The target is elongation factor P.

Target sequence: MRLLLPAAMILLAAWPAEAQRGGPHDGTYVGHRVQECRRSGRSGAQLLTAEVHGATMTIPGFPGDRPMEASIDAGGAVRMPRLGTFGEGTGQIFEGPNNARRFTGSHPGRNDCQLTYDLLRRSPGRR

Starting minibinder sequence: DDVEFTVYDEEGKPIPFDEISKEMKYTIYRHLISFYLRFRKRYLEEGNLKKAADLLEKVEKYRGVVKAFEKEYL

Every structure and every effect on binding described here is a computational prediction, not a measurement.

## Design 1: Tyr8 and Glu11

Imagine the starting binder, our first incumbent, with p.Tyr8Ser and p.Glu11Trp. How would its affinity compare?

Prediction: Roughly unchanged, so the incumbent stays. Ser8, in the binder's first strand, loses tyrosine's packing against target Gln46 but keeps the backbone hydrogen bonds to Ala45 and Leu47, which may matter more. Loop residue 11 still only grazes target Pro63, although the binder shifts position.

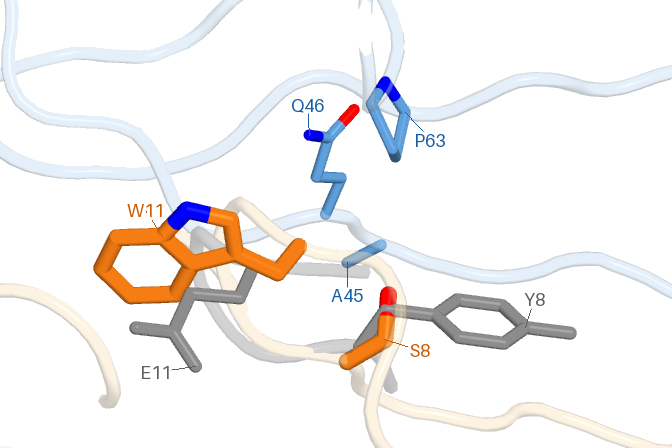
p.Tyr8Ser and p.Glu11Trp, with old side chains in gray, new ones in orange, and target Ala45, Gln46 and Pro63 in blue. Here and below, any dashes link polar atoms that lie close in one sampled model; only those that persist from model to model count as bonds in the text.

## Design 2: Tyr43

Does the p.Tyr43Asp variant retain, exceed or fall short of the incumbent's binding?

Prediction: It retains it, and is not carried forward. In the binder's first helix, Tyr43 rests against target Arg38 and hydrogen-bonds to its backbone. Aspartate forms a salt bridge with that arginine instead, while binder Glu46 loses its own, so the changes may cancel.

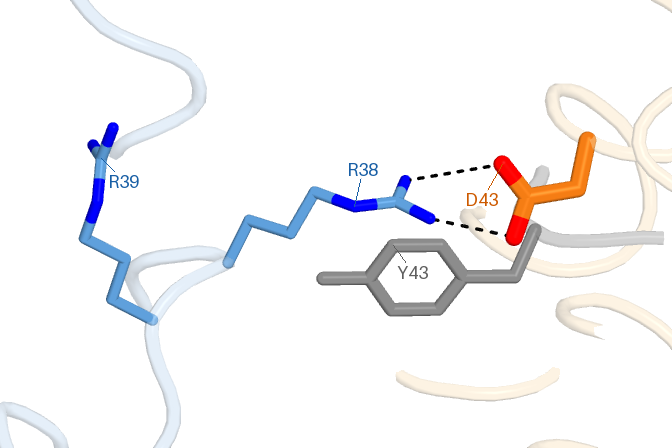
p.Tyr43Asp beside target Arg38 and Arg39.

## Design 3: Val7 and Phe39

Is the binder improved by p.Val7Trp with p.Phe39Asp?

Prediction: It appears not; binding worsens and the incumbent stays. Binder Val7 contacts target Leu47, and binder Phe39 lies against target Glu36 and Arg38. The variant cannot be placed reliably, so crowding on the strand and lost aromatic packing on the helix are only possible explanations.

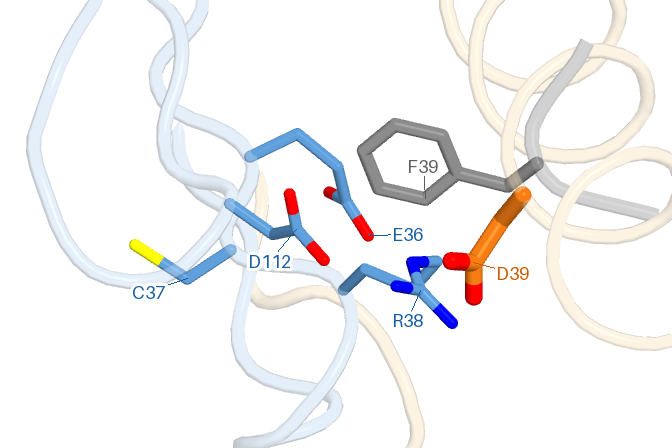
p.Phe39Asp, overlaid on the earlier pose, with target Glu36, Cys37, Arg38 and Asp112.

## Design 4: Lys22

Does the p.Lys22Pro variant hold less affinity than the incumbent?

Prediction: No, it holds more, and becomes the incumbent. Neither residue makes a lasting target contact, but position 22 begins the first helix, where proline's rigid ring may steady the backbone. The binder shifts: its Glu4 gains a backbone hydrogen bond to target Gly41 and its Met24 reaches target Val30, while its Ile15 leaves target Leu47.

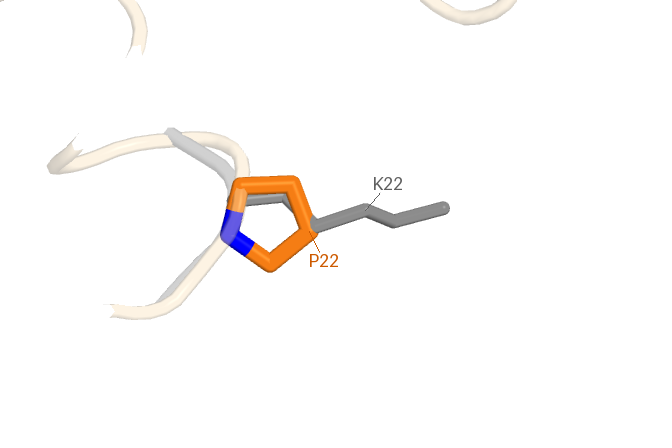
p.Lys22Pro, with the earlier binder overlaid on the variant's pose.

## Design 5: Glu10 and Arg30

Could p.Glu10Leu with p.Arg30His weaken the interaction?

Prediction: Yes, it likely does, and neither is kept. Leucine in the binder's loop still touches target Leu48 but cannot reproduce glutamate's hydrogen bond to Thr49. On the helix, His30 removes a positive charge near target Arg102 yet makes little contact. The lost hydrogen bond is a plausible cause, though either substitution could be responsible.

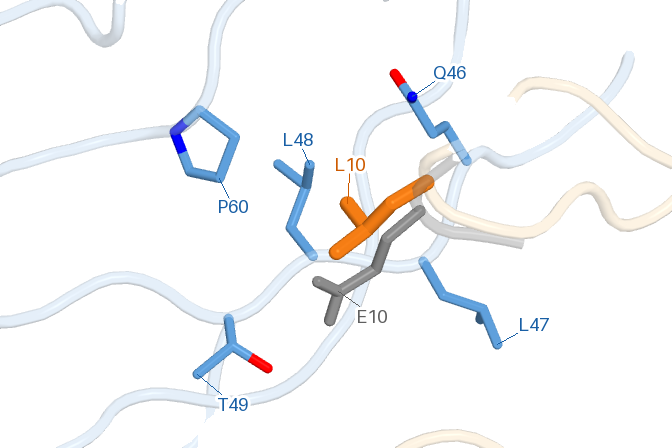
p.Glu10Leu among target Gln46, Leu47, Leu48, Thr49 and Pro60.

## Design 6: Glu11 and Gly12

Suppose the binder differs from the incumbent only by p.Glu11Arg and p.Gly12Glu. How does its affinity compare?

Prediction: It is lower, so the incumbent stands. Both original loop residues brush target Pro63, and Gly12 also skims target Gln46. The variant has no dependable bound arrangement to inspect. The loop may need glycine's flexibility, but the pair does not isolate that effect.

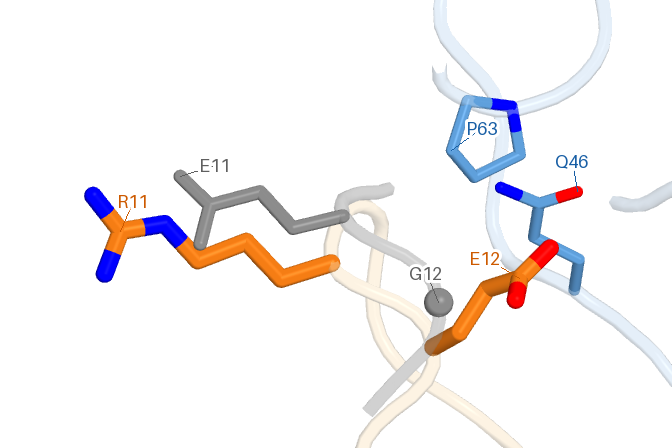
p.Glu11Arg and p.Gly12Glu near target Gln46 and Pro63.

## Design 7: Thr27 and His31

With p.Thr27Ala and p.His31Phe, does binding match, exceed or trail the incumbent's?

Prediction: It roughly matches it, and the incumbent stays. On the binder's helix, the small Ala27 gives up threonine's contact with target Leu120. Phe31 keeps histidine's packing against target Val34 and trades a hydrogen bond to Glu36 for packing, suggesting that either ring fits here.

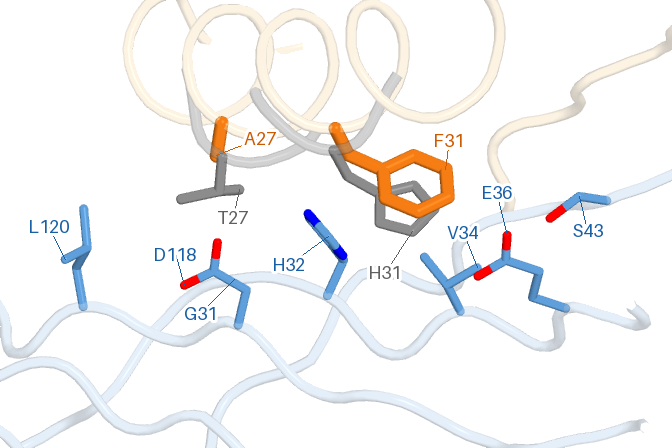
p.Thr27Ala and p.His31Phe with target His32, Val34, Glu36 and Leu120.

## Design 8: Asp2 and Thr27

Do p.Asp2Tyr and p.Thr27Tyr improve the binder?

Prediction: Apparently not; binding worsens and both are dropped. Binder Tyr27 touches target Leu120 as threonine does, while Tyr2 loses aspartate's light contact with target Gly41 and Arg42. Binder Glu4 also loses its backbone hydrogen bond and salt bridge to those two residues, so a loosened strand end may explain the decline.

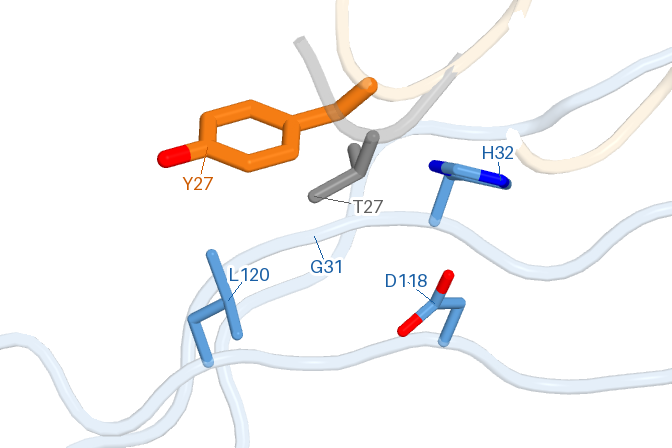
p.Thr27Tyr with target Gly31, His32, Asp118 and Leu120.

## Design 9: Ile28

Does p.Ile28Arg leave the binder with less affinity than the incumbent?

Prediction: Yes, it retains less, and is set aside. Binder Ile28 sits against target His32, whereas arginine finds no stable partner, and binder Glu4 again lets go of target Gly41 and Arg42. A long, charged side chain seems poorly suited to this helix position.

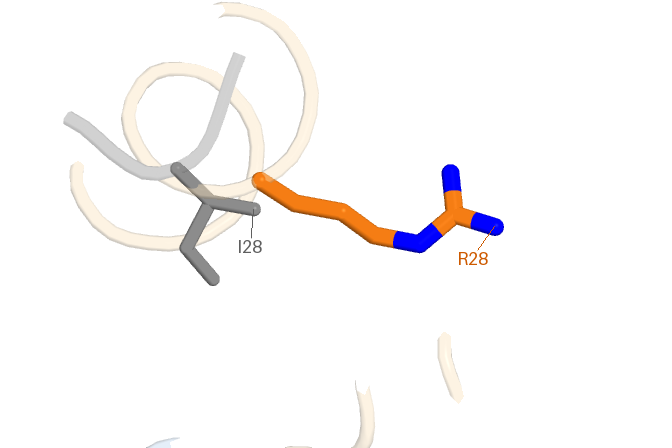
p.Ile28Arg, with the earlier binder overlaid on the variant's pose.

## Design 10: Glu11

Could p.Glu11Met weaken the interaction?

Prediction: Unlikely; it should stay similar, and the incumbent remains. Like glutamate, methionine only brushes target Pro63. Together with the earlier tryptophan variant, this suggests that the negative charge at this loop position contributes little.

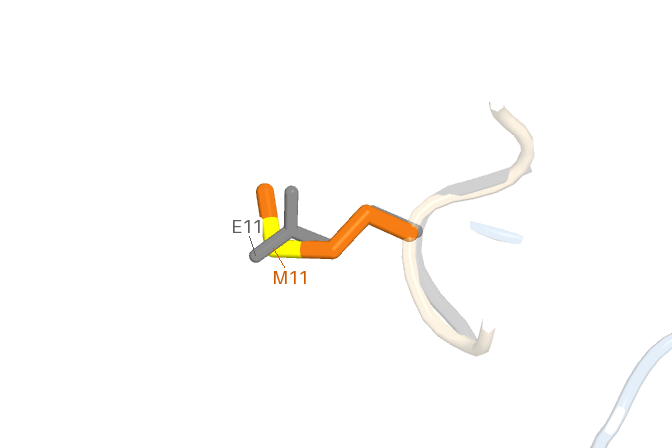
p.Glu11Met in close-up.

## Design 11: Ser21 and Ile28

Picture the incumbent with p.Ser21Glu and p.Ile28Val. How would its affinity compare?

Prediction: It would be higher, and this design becomes the incumbent. Binder Ser21 has no regular partner, but glutamate reaches from the loop to form a salt bridge with target Arg122. Val28 preserves the packing against target His32. Elsewhere, binder Asp9 and Tyr73 gain contacts with target Gln46 and Arg126, respectively. The charge pair is an appealing explanation, although neither substitution is tested alone.

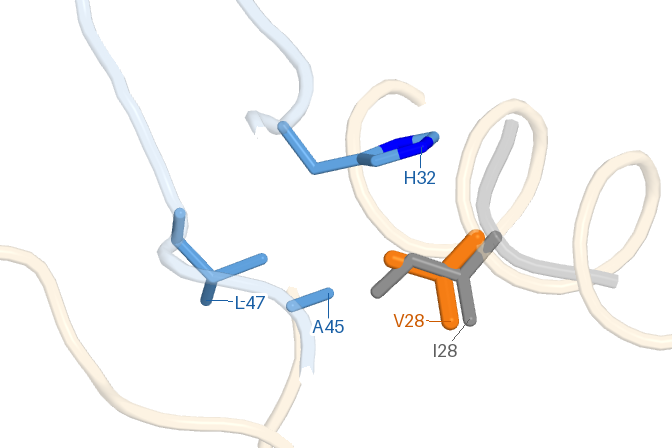
p.Ile28Val with target His32, Ala45 and Leu47.

## Design 12: Ile20

Does the p.Ile20Val variant retain, exceed or fall short of the incumbent's binding?

Prediction: It falls short, so Ile20 stays. Both versions of this loop residue contact target Leu47, and the contacts alone do not explain the result. Valine, one carbon smaller, may fill the space less snugly.

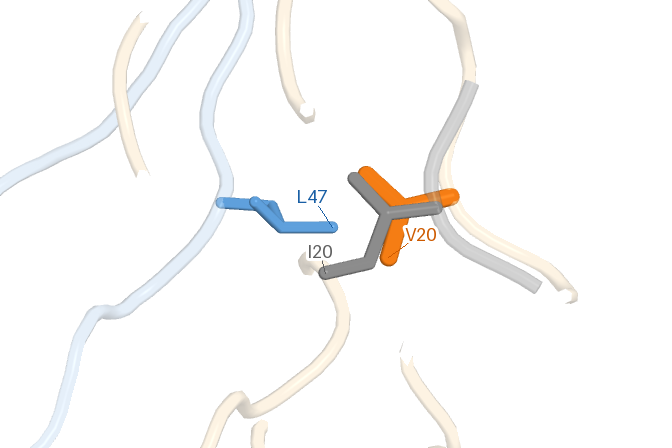
p.Ile20Val beside target Leu47.

## Design 13: Arg38

Is the binder improved by p.Arg38Trp?

Prediction: It appears not; binding worsens greatly and the incumbent stays. The binder's Arg38 forms a salt bridge from the helix to target Glu36. Tryptophan cannot, and instead leans on the target's own Arg38. The binder shifts, losing backbone hydrogen bonds to target Gly41 and Gln46. Both lost charge and added bulk may contribute.

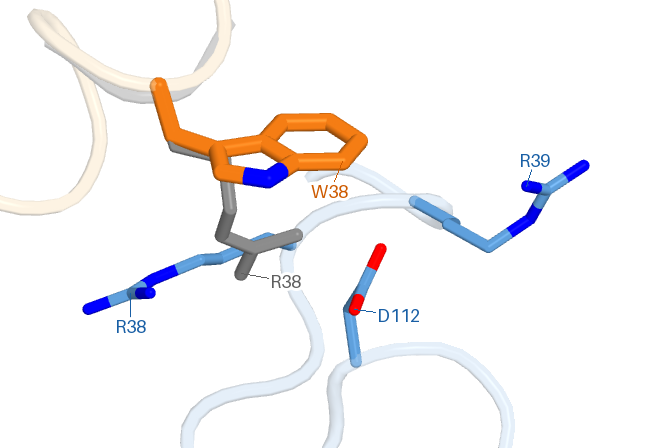
p.Arg38Trp with target Arg38, Arg39 and Asp112, the earlier binder overlaid on the variant's pose.

## Design 14: Glu4 and Val28

Does a variant with p.Glu4Tyr and p.Val28Tyr hold less affinity than the incumbent?

Prediction: Yes, far less, and neither is kept. Binder Glu4 pairs its backbone with target Gly41 and Ser43 and its charge with target Arg42, while binder Val28 meets target His32. The variant's placement is uncertain. Tyrosine removes the charge at position 4 and may overfill position 28, but these effects cannot be separated.

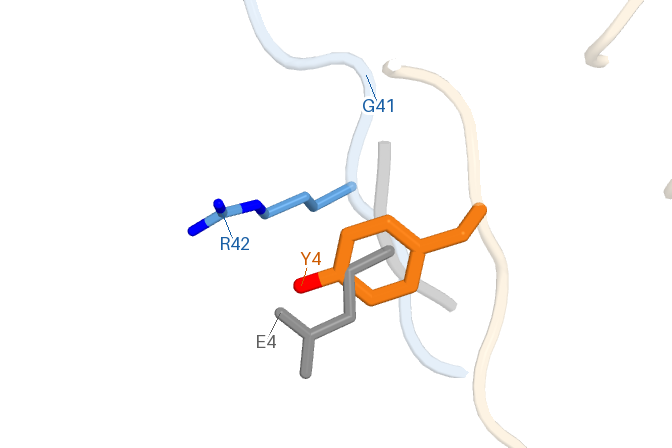
p.Glu4Tyr beside target Gly41 and Arg42.

## Design 15: Gly12

Could p.Gly12Tyr weaken the interaction?

Prediction: Yes, likely by a large margin, so glycine stays. Tyrosine packs against target Gln46 and Pro63, which glycine hardly reaches, but binder Asp9 and Tyr73 lose their contacts with target Gln46 and Arg126. Glycine may allow a loop shape that larger residues resist, which would also fit design 6.

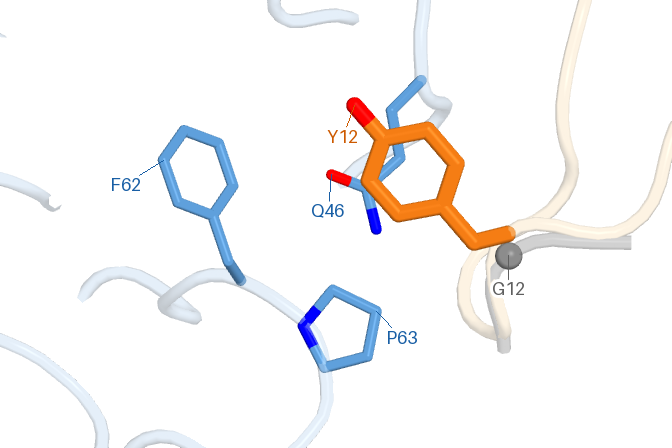
p.Gly12Tyr with target Gln46, Phe62 and Pro63.

## Design 16: Arg42

Imagine the incumbent changed only by p.Arg42Tyr. How would its affinity compare?

Prediction: It would be comparable, so the incumbent remains. Binder Arg42 only grazes target Arg39, while tyrosine settles against it. Replacing a positive charge near arginines sounds helpful, but the added packing apparently counts for little at this end of the helix.

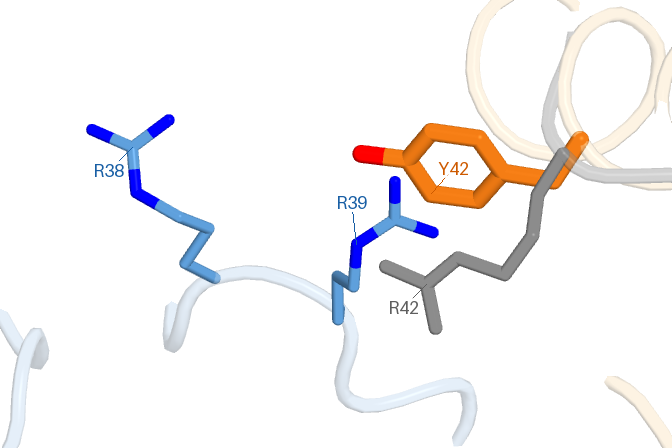
p.Arg42Tyr near target Arg38 and Arg39.

## Design 17: Tyr29

Does the p.Tyr29Ala variant match, exceed or trail the incumbent's binding?

Prediction: It exceeds it by a wide margin and becomes the incumbent. Neither residue at this helix position touches the target consistently, so contacts do not explain the gain. Alanine favors helices and might improve the binder's own fold.

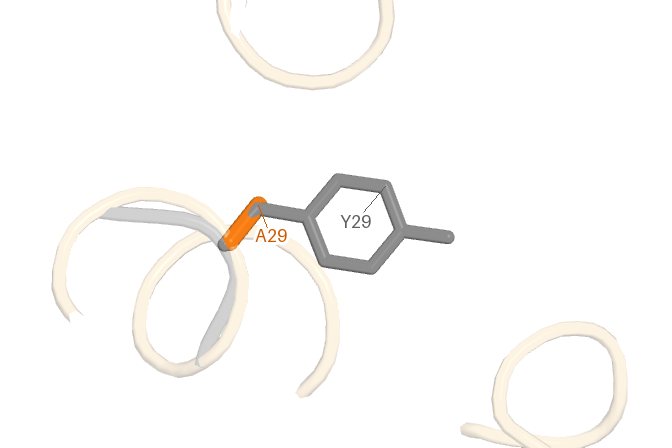
p.Tyr29Ala in close-up.

## Design 18: Asp2 and Phe39

Do p.Asp2Ser and p.Phe39Tyr improve the binder?

Prediction: Apparently not; binding is about the same and the incumbent stays. Binder residue 2 skims target Gly41 either way. Binder Phe39 now lies against target Ser40 and Gly41; tyrosine keeps the Gly41 contact and hydrogen-bonds to the Ser40 backbone. That bond may merely replace one to water.

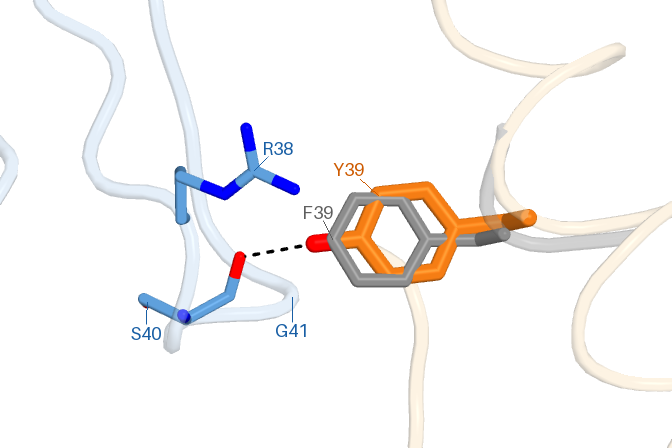
p.Phe39Tyr with target Arg38, Ser40 and Gly41.

## Design 19: Phe5 and Tyr8

Do p.Phe5Asn and p.Tyr8Pro leave the binder with less affinity than the incumbent?

Prediction: Yes, much less, and both are dropped. Binder Phe5 covers target Ser43, Gly44 and Ala45, and binder Tyr8 pairs its backbone with target Ala45 and Leu47. No trustworthy complex emerges for the variant. Asparagine removes a broad ring, and proline, unlike the serine tolerated earlier, lacks the backbone NH used in strand pairing. Either could be responsible.

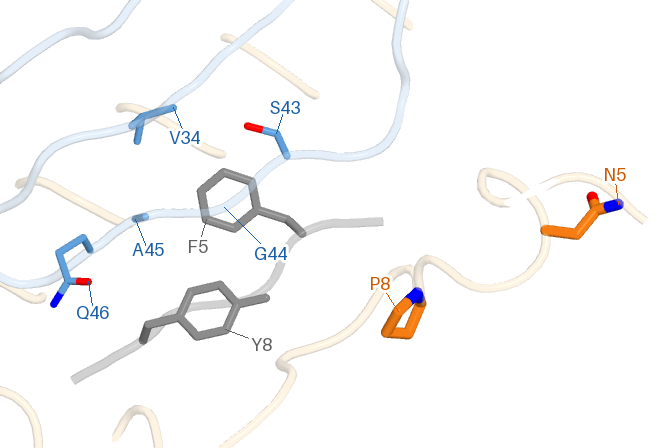
p.Phe5Asn and p.Tyr8Pro, overlaid on the earlier pose, with target Val34, Ser43, Gly44, Ala45 and Gln46.

## What the predictions favor

The best overall is design 17, which carries p.Ser21Glu, p.Lys22Pro, p.Ile28Val and p.Tyr29Ala. Its predicted binding is far better than the starting binder's, and its interface is modelled with confidence.

Final sequence: DDVEFTVYDEEGKPIPFDEIEPEMKYTVARHLISFYLRFRKRYLEEGNLKKAADLLEKVEKYRGVVKAFEKEYL

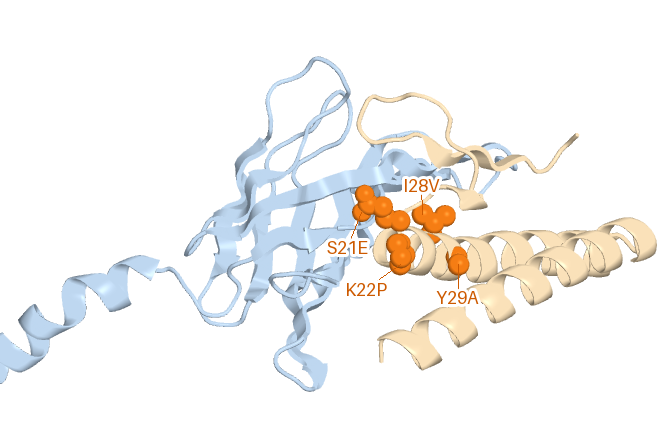
The final complex, with the target in pale blue, the binder in pale orange and side chains that differ from the start as orange spheres.

The predictions favor a binder whose strand, at residues 4 to 8, pairs backbone to backbone with the target from Gly41 to Leu47. Along it, an acidic residue 4 meets target Arg42 and an aromatic residue 5 covers target Gly44. Hydrophobic binder residues Val7, Ile20 and Met24 gather around target Leu47, with isoleucine preferred to valine at 20. The loop after the strand appears to need glycine at 12 and may benefit from a hydrogen-bonding side chain at 10, facing target Thr49.

Along the first helix, the favored pattern is a compact hydrophobic residue at 28 against target His32, a ring at 31 against target Val34, and arginine at 38 opposite target Glu36. Glutamate just before the helix may help by reaching target Arg122. Proline at 22 and alanine at 29 each improve predicted binding without steady target contact, so positions outside the interface deserve attention too.

The predictions argue against long or bulky residues at binder positions 12 and 28, tryptophan at 38 and, less certainly, proline within the pairing strand. An added contact is not enough by itself: tyrosine gains packing at both 42 and 12, yet predicted binding is unchanged by the first and much weakened by the second.